Our starting design is a helical minibinder of 67 residues, which lays its second and third helices against a YruB-family glutaredoxin-like protein from Thermotogota.

The target's sequence: MYKITVYTAPGCPYCVKVKSYLRELGLKFTEVDVSKSQKDAEKLVRRTGQTGVPVVEIGNQLVIGFDRARIDKLLGVR

The starting binder's sequence: SSEAREMARRIREAIAELRRVADDELSRRVIRSAERLLESGDFERLIMEYAHAYDMLRIFIRARARR

A model of the two together, with the target as the first chain:
């Protein structure tokens, strides 16, 4: 069972899509809105080297953007 | 569109402002990300990315200006 965190920001269409996908799979996740926390915005840039959202953290692995194939692989889904 | 051009202008101004108040590595990464987005030139397709880049610049400016 993996801990899943989704880094998001307001007005992010792919953030909506990735959250919807995880909900369809019945998976729980923590959402971190990087626009509401200077610490979380800095963490995003430190960990990814860039500013873009969504970023999906699965265990200790990071998926930049809504890369469904990568997410599926890390979660062992098909 | 005029919205995309205005956002690009605001991003350029925010980059200049962040450079004036910060020289740390994370601030440099935010600036570089925004600069690369501006270089792409596809404002209409990337307008939401432009808005997010501006928000990130403002977050870093605010955090650094409080020193």
């Amino acid at each position: 069972m993996y801990k899943i965190t989704v880094y998001t920001a307001p007005g992010c269409p792919y953030c909506v899509k990735v959250k919807s996908y995880l909900r369809e799979l019945g998976l729980k996740f923590t959402e971190v809105d990087v626009s509401k926390s200077q610490k979380d915005a800095e963490k995003l840039v430190r960990r990814t080297g860039q500013t873009g959202v969504p970023v999906v953290e699965i265990g200790n692995q990071l998926v930049i953007g809504f890369d469904r194939a990568r997410i599926d692989k890390l979660l062992g889904v098909r | 569109s005029s919205e995309a051009r205005e956002m690009a202008r605001r991003i350029r101004e925010a980059i200049a402002e962040l450079r004036r108040v910060a020289d740390d590595e994370l601030s440099r990464r935010v600036i570089r990300s925004a600069e690369r987005l501006l270089e792409s030139g596809d404002f209409e397709r990337l307008i939401m990315e432009y808005a997010h880049a501006y928000d990130m610049l403002r977050i870093f400016i605010r955090a650094r200006a409080r020193r």

From the binder's second helix, Leu26, Arg29 and Val30 gather around the target's Val45, while Ser33 meets its Thr51. The third helix stretches from Met48 and His52, against the target's loops, to Phe60 and Arg64, against its helical surface. The structures, like every gain, loss or unchanged result, are computed estimates rather than measurements. All mutations are in the binder, and each design is built on the running best and compared with it.

We begin with histidine in place of Phe60, whose ring rests on the target's Ala41, Glu42 and Val45. This is predicted to diminish binding sharply. No reliable pose emerges, perhaps because a smaller, more polar ring covers that patch poorly.

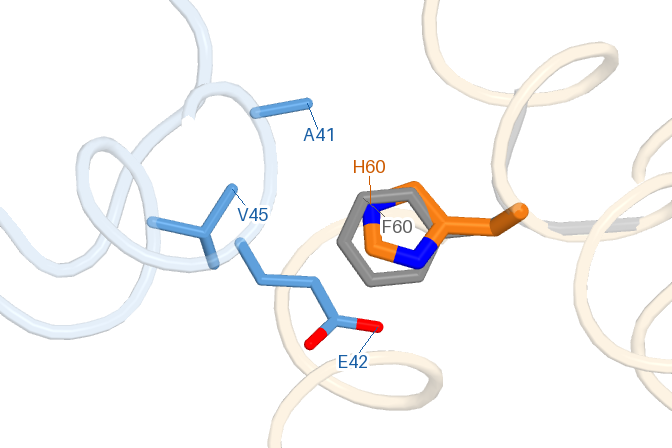
Histidine in place of Phe60, overlaid on the earlier pose by target Ala41, Glu42 and Val45, with the old side chain gray, the new one orange and target residues blue. Throughout, dashed lines are the polar contacts of just the one model drawn; the text goes by what most predictions agree on, which may be fewer bonds.

Next is glutamine in place of Ile59, which touches the target's Ser35, Gln38 and Ala41. The design is inferior by the score. Gln59 finds no steady partner, and the binder shifts, gaining contacts with target Tyr14, Gly49 and Gln50 while its Arg29 lets go of target Val45. Isoleucine may have helped hold this version in position.

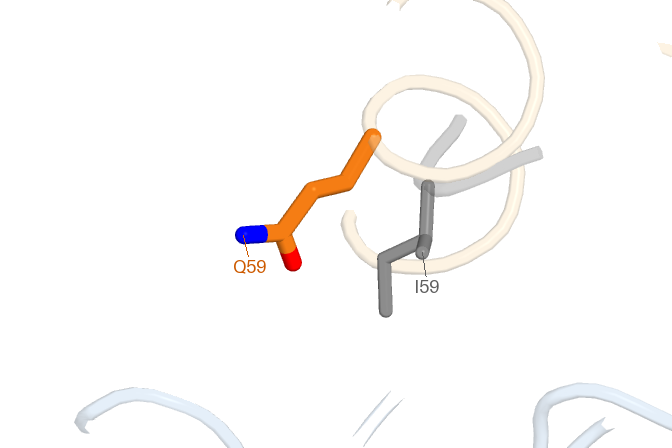
Glutamine in place of Ile59, with the old binder overlaid on the new pose.

Now take isoleucine in place of Phe60, over the target's Ala41, Glu42 and Val45. By the score it is far inferior, and the binder's placement becomes uncertain. Being hydrophobic is apparently not enough here.

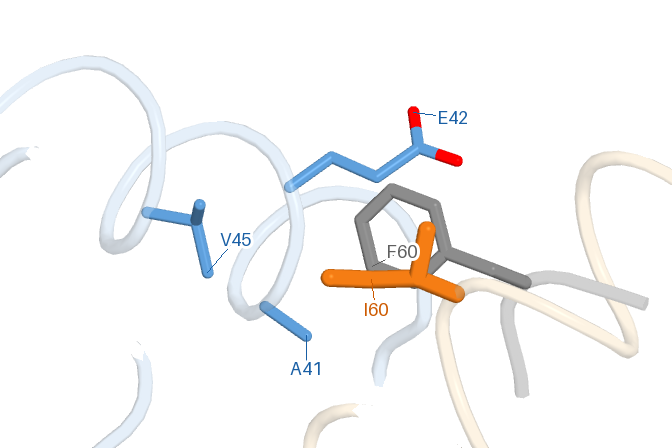
Isoleucine in place of Phe60, beside target Ala41, Glu42 and Val45.

His52 hydrogen-bonds to the backbone of the target's Thr51 and leans on its Val53. Phenylalanine in place of His52 is predicted to diminish binding greatly. There is no dependable pose to inspect, but a phenyl ring cannot make that hydrogen bond, a plausible cause.

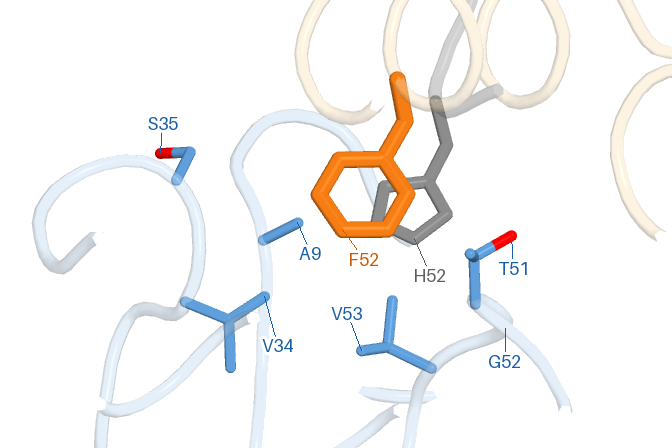
Phenylalanine in place of His52, with target residues including Thr51, Gly52 and Val53.

What about leucine in place of Ile59, against the target's Ser35, Gln38 and Ala41? Predicted binding is about the same, and isoleucine stays. Leucine keeps only the serine contact, while the binder's His52 picks up target Ala9, so the exact packing here seems negotiable.

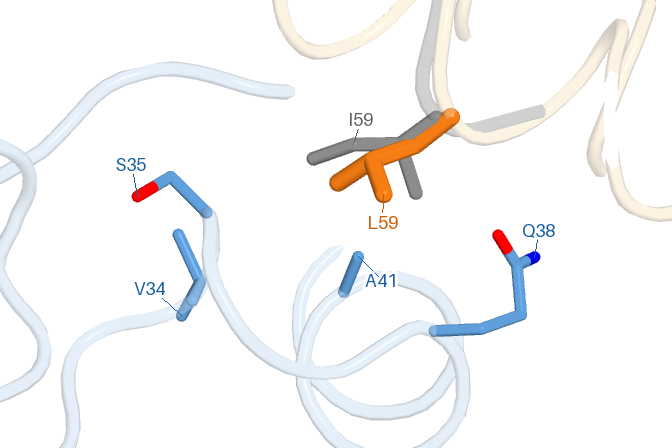
Leucine in place of Ile59, near target Val34, Ser35, Gln38 and Ala41.

On the second helix we have lysine in place of Arg29, which touches the target's Val45 and hydrogen-bonds to its backbone. This mutation is predicted to boost binding and enters the running best. Lys29 lacks the hydrogen bond but lies against both Val45 and Gly49 of the target. Its slimmer tip may fit better where the target's helix gives way to a loop.

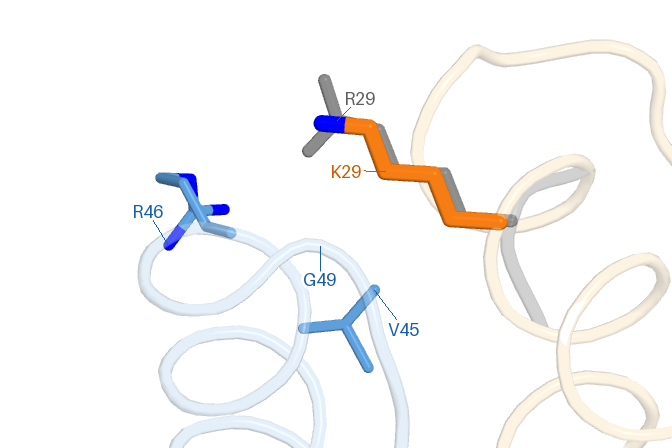
Lysine in place of Arg29, by target Val45, Arg46 and Gly49.

Further along that helix, arginine in place of Glu39 reverses the charge of a residue with no lasting target contact. The score is essentially level, so glutamate remains. Arginine finds no partner either, which probably explains the indifference.

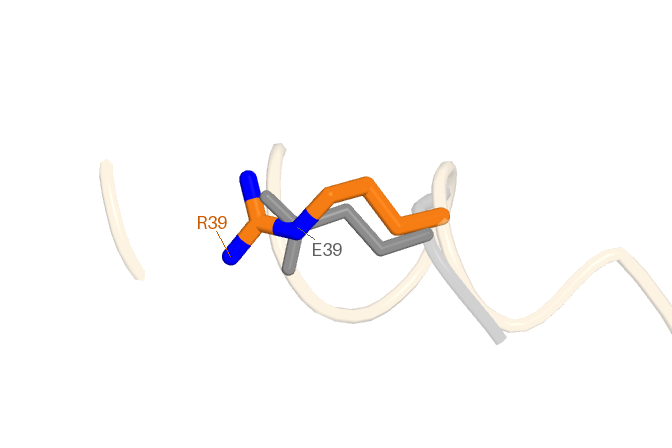
Arginine in place of Glu39 on the binder.

Aspartate in place of Glu44 shortens a third-helix side chain that also sits clear of the target. Predicted binding hardly moves, and the mutation is set aside. Aspartate preserves the charge and likewise stays out of contact.

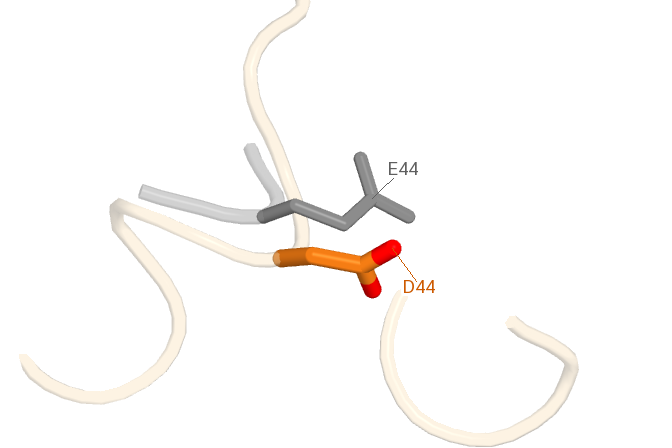
Aspartate in place of Glu44 on the binder.

We return to the target's Ala41, Glu42 and Val45 with glutamine in place of Phe60. The result is far inferior by the score, with no trustworthy pose. A flexible amide is presumably a poor substitute for a broad nonpolar face.

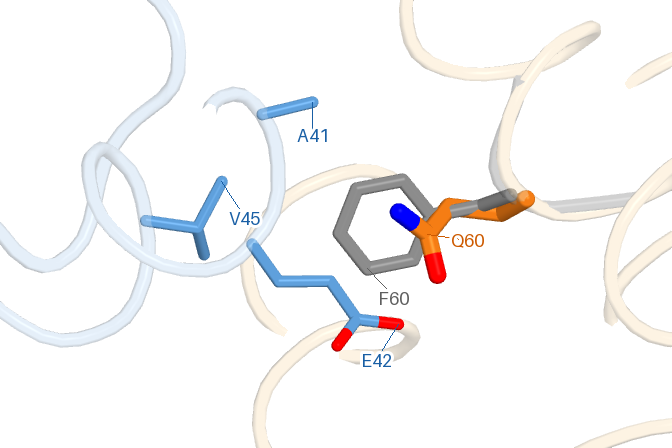
Glutamine in place of Phe60, overlaid on the earlier pose by target Ala41, Glu42 and Val45.

One turn away comes phenylalanine in place of Met56, which nestles against the target's Ala41 and Thr51. It is predicted to diminish binding. The ring keeps those neighbors and adds target Val34 and Val45, yet the binder's Lys29 loses target Gly49 and its Ser33 loses target Thr51. The added bulk may be propping the second helix away.

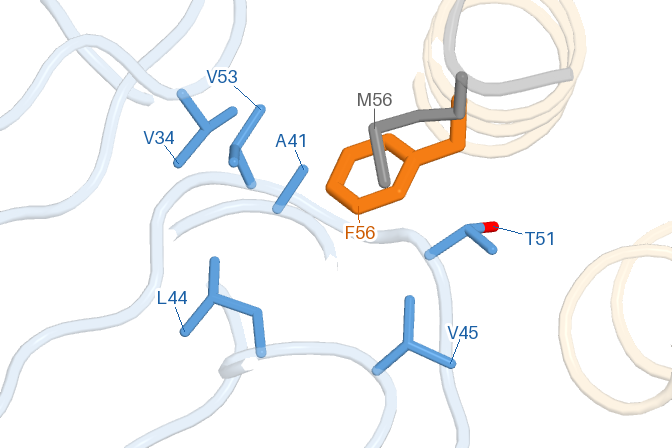
Phenylalanine in place of Met56, amid target residues including Val34, Ala41, Val45 and Thr51.

Consider glutamate in place of Phe43, early in the third helix and without a steady target contact. This design is superior by the score and becomes the running best. Glu43 does not engage the target either, and the binder's Met48 slips off target Gly11 and Pro13. The contacts do not explain the gain.

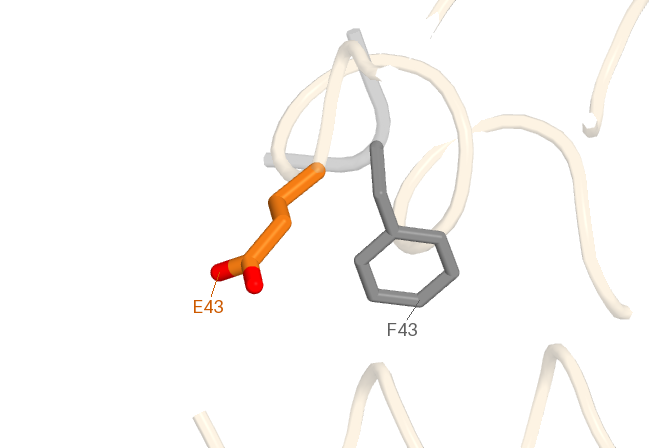
Glutamate in place of Phe43 on the binder.

Two mutations now arrive together: aspartate in place of Glu44, away from the target, and glutamine in place of Ile59, currently against target Gln38 and Ala41. The pair is predicted to boost binding, and both are carried forward.

Asp44 remains out of contact, while Gln59 hydrogen-bonds to the target's Gln38 and the backbone of its Val34. Elsewhere on the binder, Ser33 gains a hydrogen bond to target Thr51 and Met48 regains target Pro13, though His52 leaves target Ala9 and Arg66 loses its bond to target Gln38. The new hydrogen bonds may help, but neither mutation helped alone in earlier backgrounds, and we cannot divide the credit.

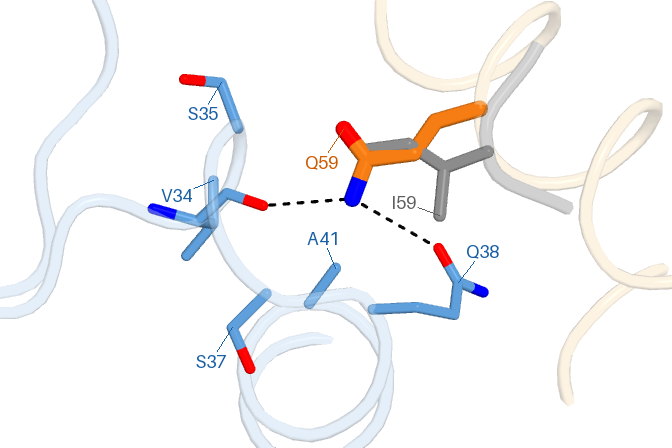
Glutamine in place of Ile59, near target Val34, Ser35, Ser37, Gln38 and Ala41.

Another pair puts arginine in place of Lys29, which touches target Val45, and phenylalanine in place of Met56, which touches target Ala41 and Thr51. By the score this is far inferior, and the binder cannot be placed with confidence. Each incoming residue was the less favored choice in an earlier comparison, so both may contribute.

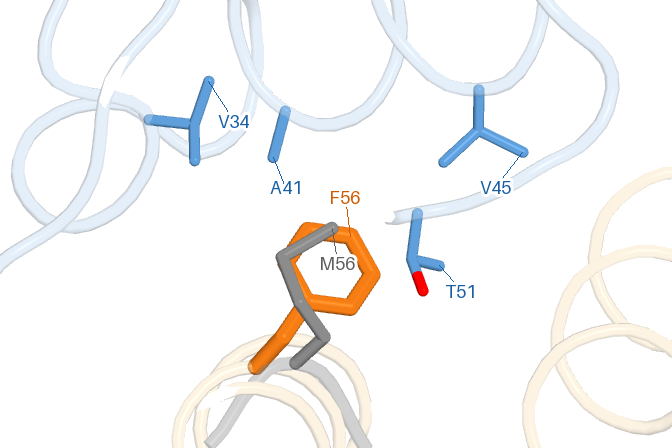
Phenylalanine in place of Met56, overlaid on the earlier pose by target Val34, Ala41, Val45 and Thr51.

Arg64 forms a salt bridge with the target's Glu42. Methionine in place of Arg64 is predicted to diminish binding severely, leaving the pose unresolved. A neutral side chain cannot pair with that charge, which suggests the bridge is an anchor.

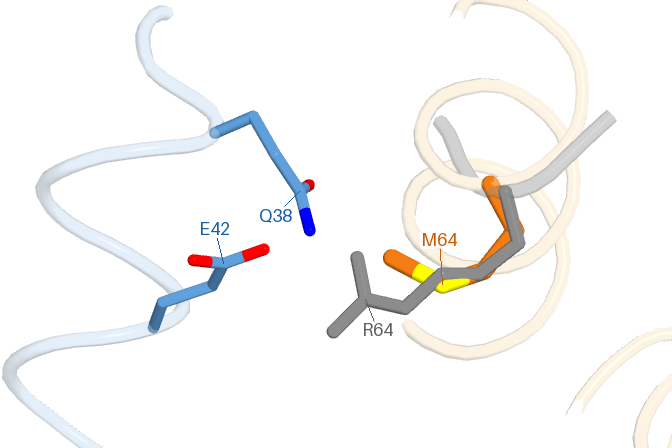
Methionine in place of Arg64, overlaid on the earlier pose by target Gln38 and Glu42.

Then comes asparagine in place of Phe60, whose ring now lies on the target's Gln38, Glu42 and Val45. This design is far inferior by the score. It yields no convincing pose, and asparagine is probably too short and polar to span that surface.

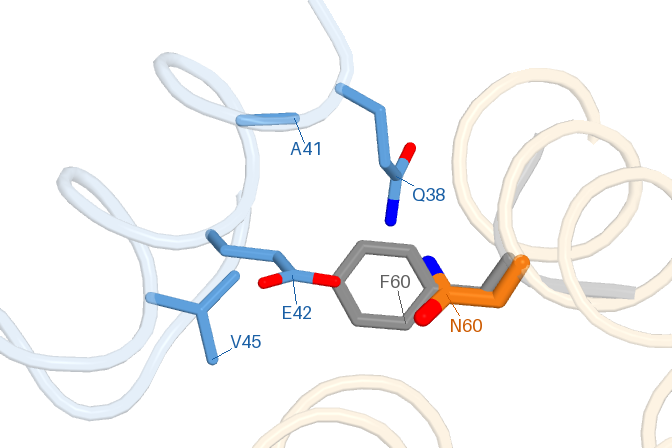
Asparagine in place of Phe60, overlaid on the earlier pose by target Gln38, Ala41, Glu42 and Val45.

With glycine in place of Met48, we look at the side chain touching the target's Pro13. Predicted binding is about unchanged, and methionine stays. Glycine makes no steady contact, so this edge of the interface seems dispensable.

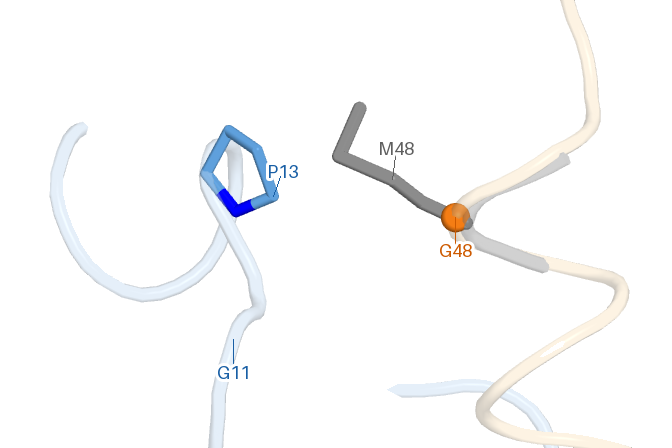
Glycine in place of Met48, near target Gly11 and Pro13.

Serine in place of Gln59 alters the residue that hydrogen-bonds to the target's Gln38 and Val34 backbone. The design comes out inferior by the score. Serine keeps the bond to target Gln38 but loses the backbone one, likely for lack of reach.

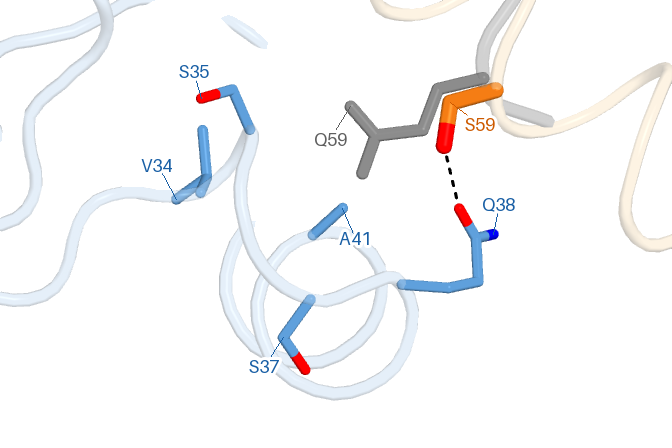
Serine in place of Gln59, near target Val34, Ser35, Ser37, Gln38 and Ala41.

Tyrosine in place of Phe60 adds a hydroxyl to the ring covering the target's Gln38, Glu42 and Val45. It is predicted to diminish binding steeply. Without a reliable pose, we can only suppose that the site lacks room or a partner for the hydroxyl.

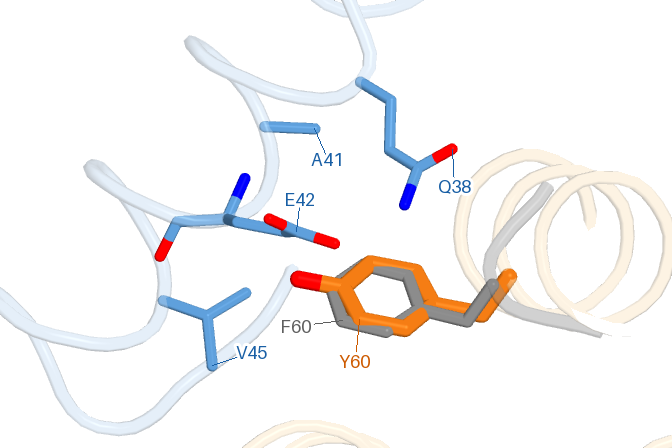
Tyrosine in place of Phe60, beside target Gln38, Ala41, Glu42 and Val45.

Now take serine in place of Met56, against the target's Ala41 and Thr51. The design is far inferior by the score. Serine touches only the threonine, and the binder moves: its Lys29 and Val30 leave target Val45, its Met48 meets target Gly65 and Phe66, and its Arg45 forms a salt bridge with target Asp67. A small polar residue probably leaves the center of the interface underfilled.

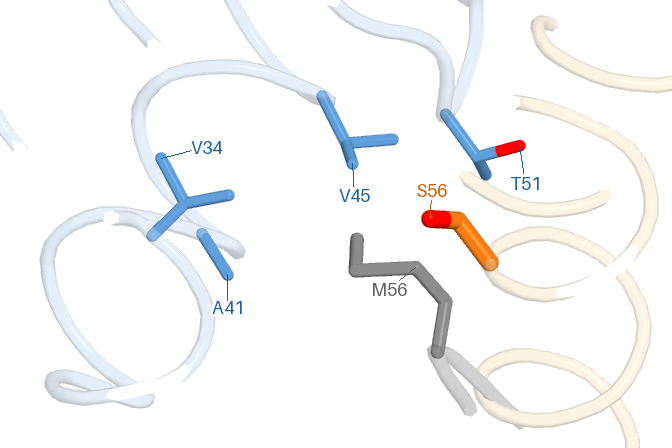
Serine in place of Met56, near target Val34, Ala41, Val45 and Thr51.

The best design overall therefore has lysine in place of Arg29, glutamate in place of Phe43, aspartate in place of Glu44 and glutamine in place of Ile59. It is far superior to the start by the score, and its interface is predicted with confidence.

Its sequence: SSEAREMARRIREAIAELRRVADDELSRKVIRSAERLLESGDEDRLIMEYAHAYDMLRQFIRARARR

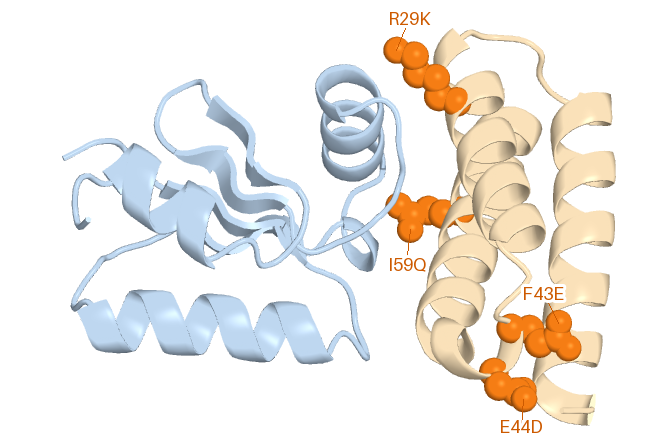
The whole final complex, with the target pale blue, the binder pale orange and the side chains that differ from the start as orange spheres.

So what does this target want? On the binder's third helix, the predictions favor Phe60 over the target's Gln38, Glu42 and Val45, a flexible, hydrophobic Met56 against its Ala41 and Thr51, His52 hydrogen-bonding to its Thr51 backbone, and a positive Arg64 opposite its Glu42. On the second helix they prefer lysine to arginine at position 29, alongside the unvaried Leu26, Val30 and Ser33. At binder position 59 they favor glutamine's reach to the target's Val34 backbone, though only in company with the other retained mutations.

The predictions argue against swapping the binder's Phe60 for polar or aliphatic residues, or even tyrosine, against a bulky ring or a small polar residue at 56, and against nonpolar replacements at 52 and 64. Binder positions 39, 44 and 48 tolerate the changes tried, and position 43 fares better with glutamate than phenylalanine, although neither steadily touches the target.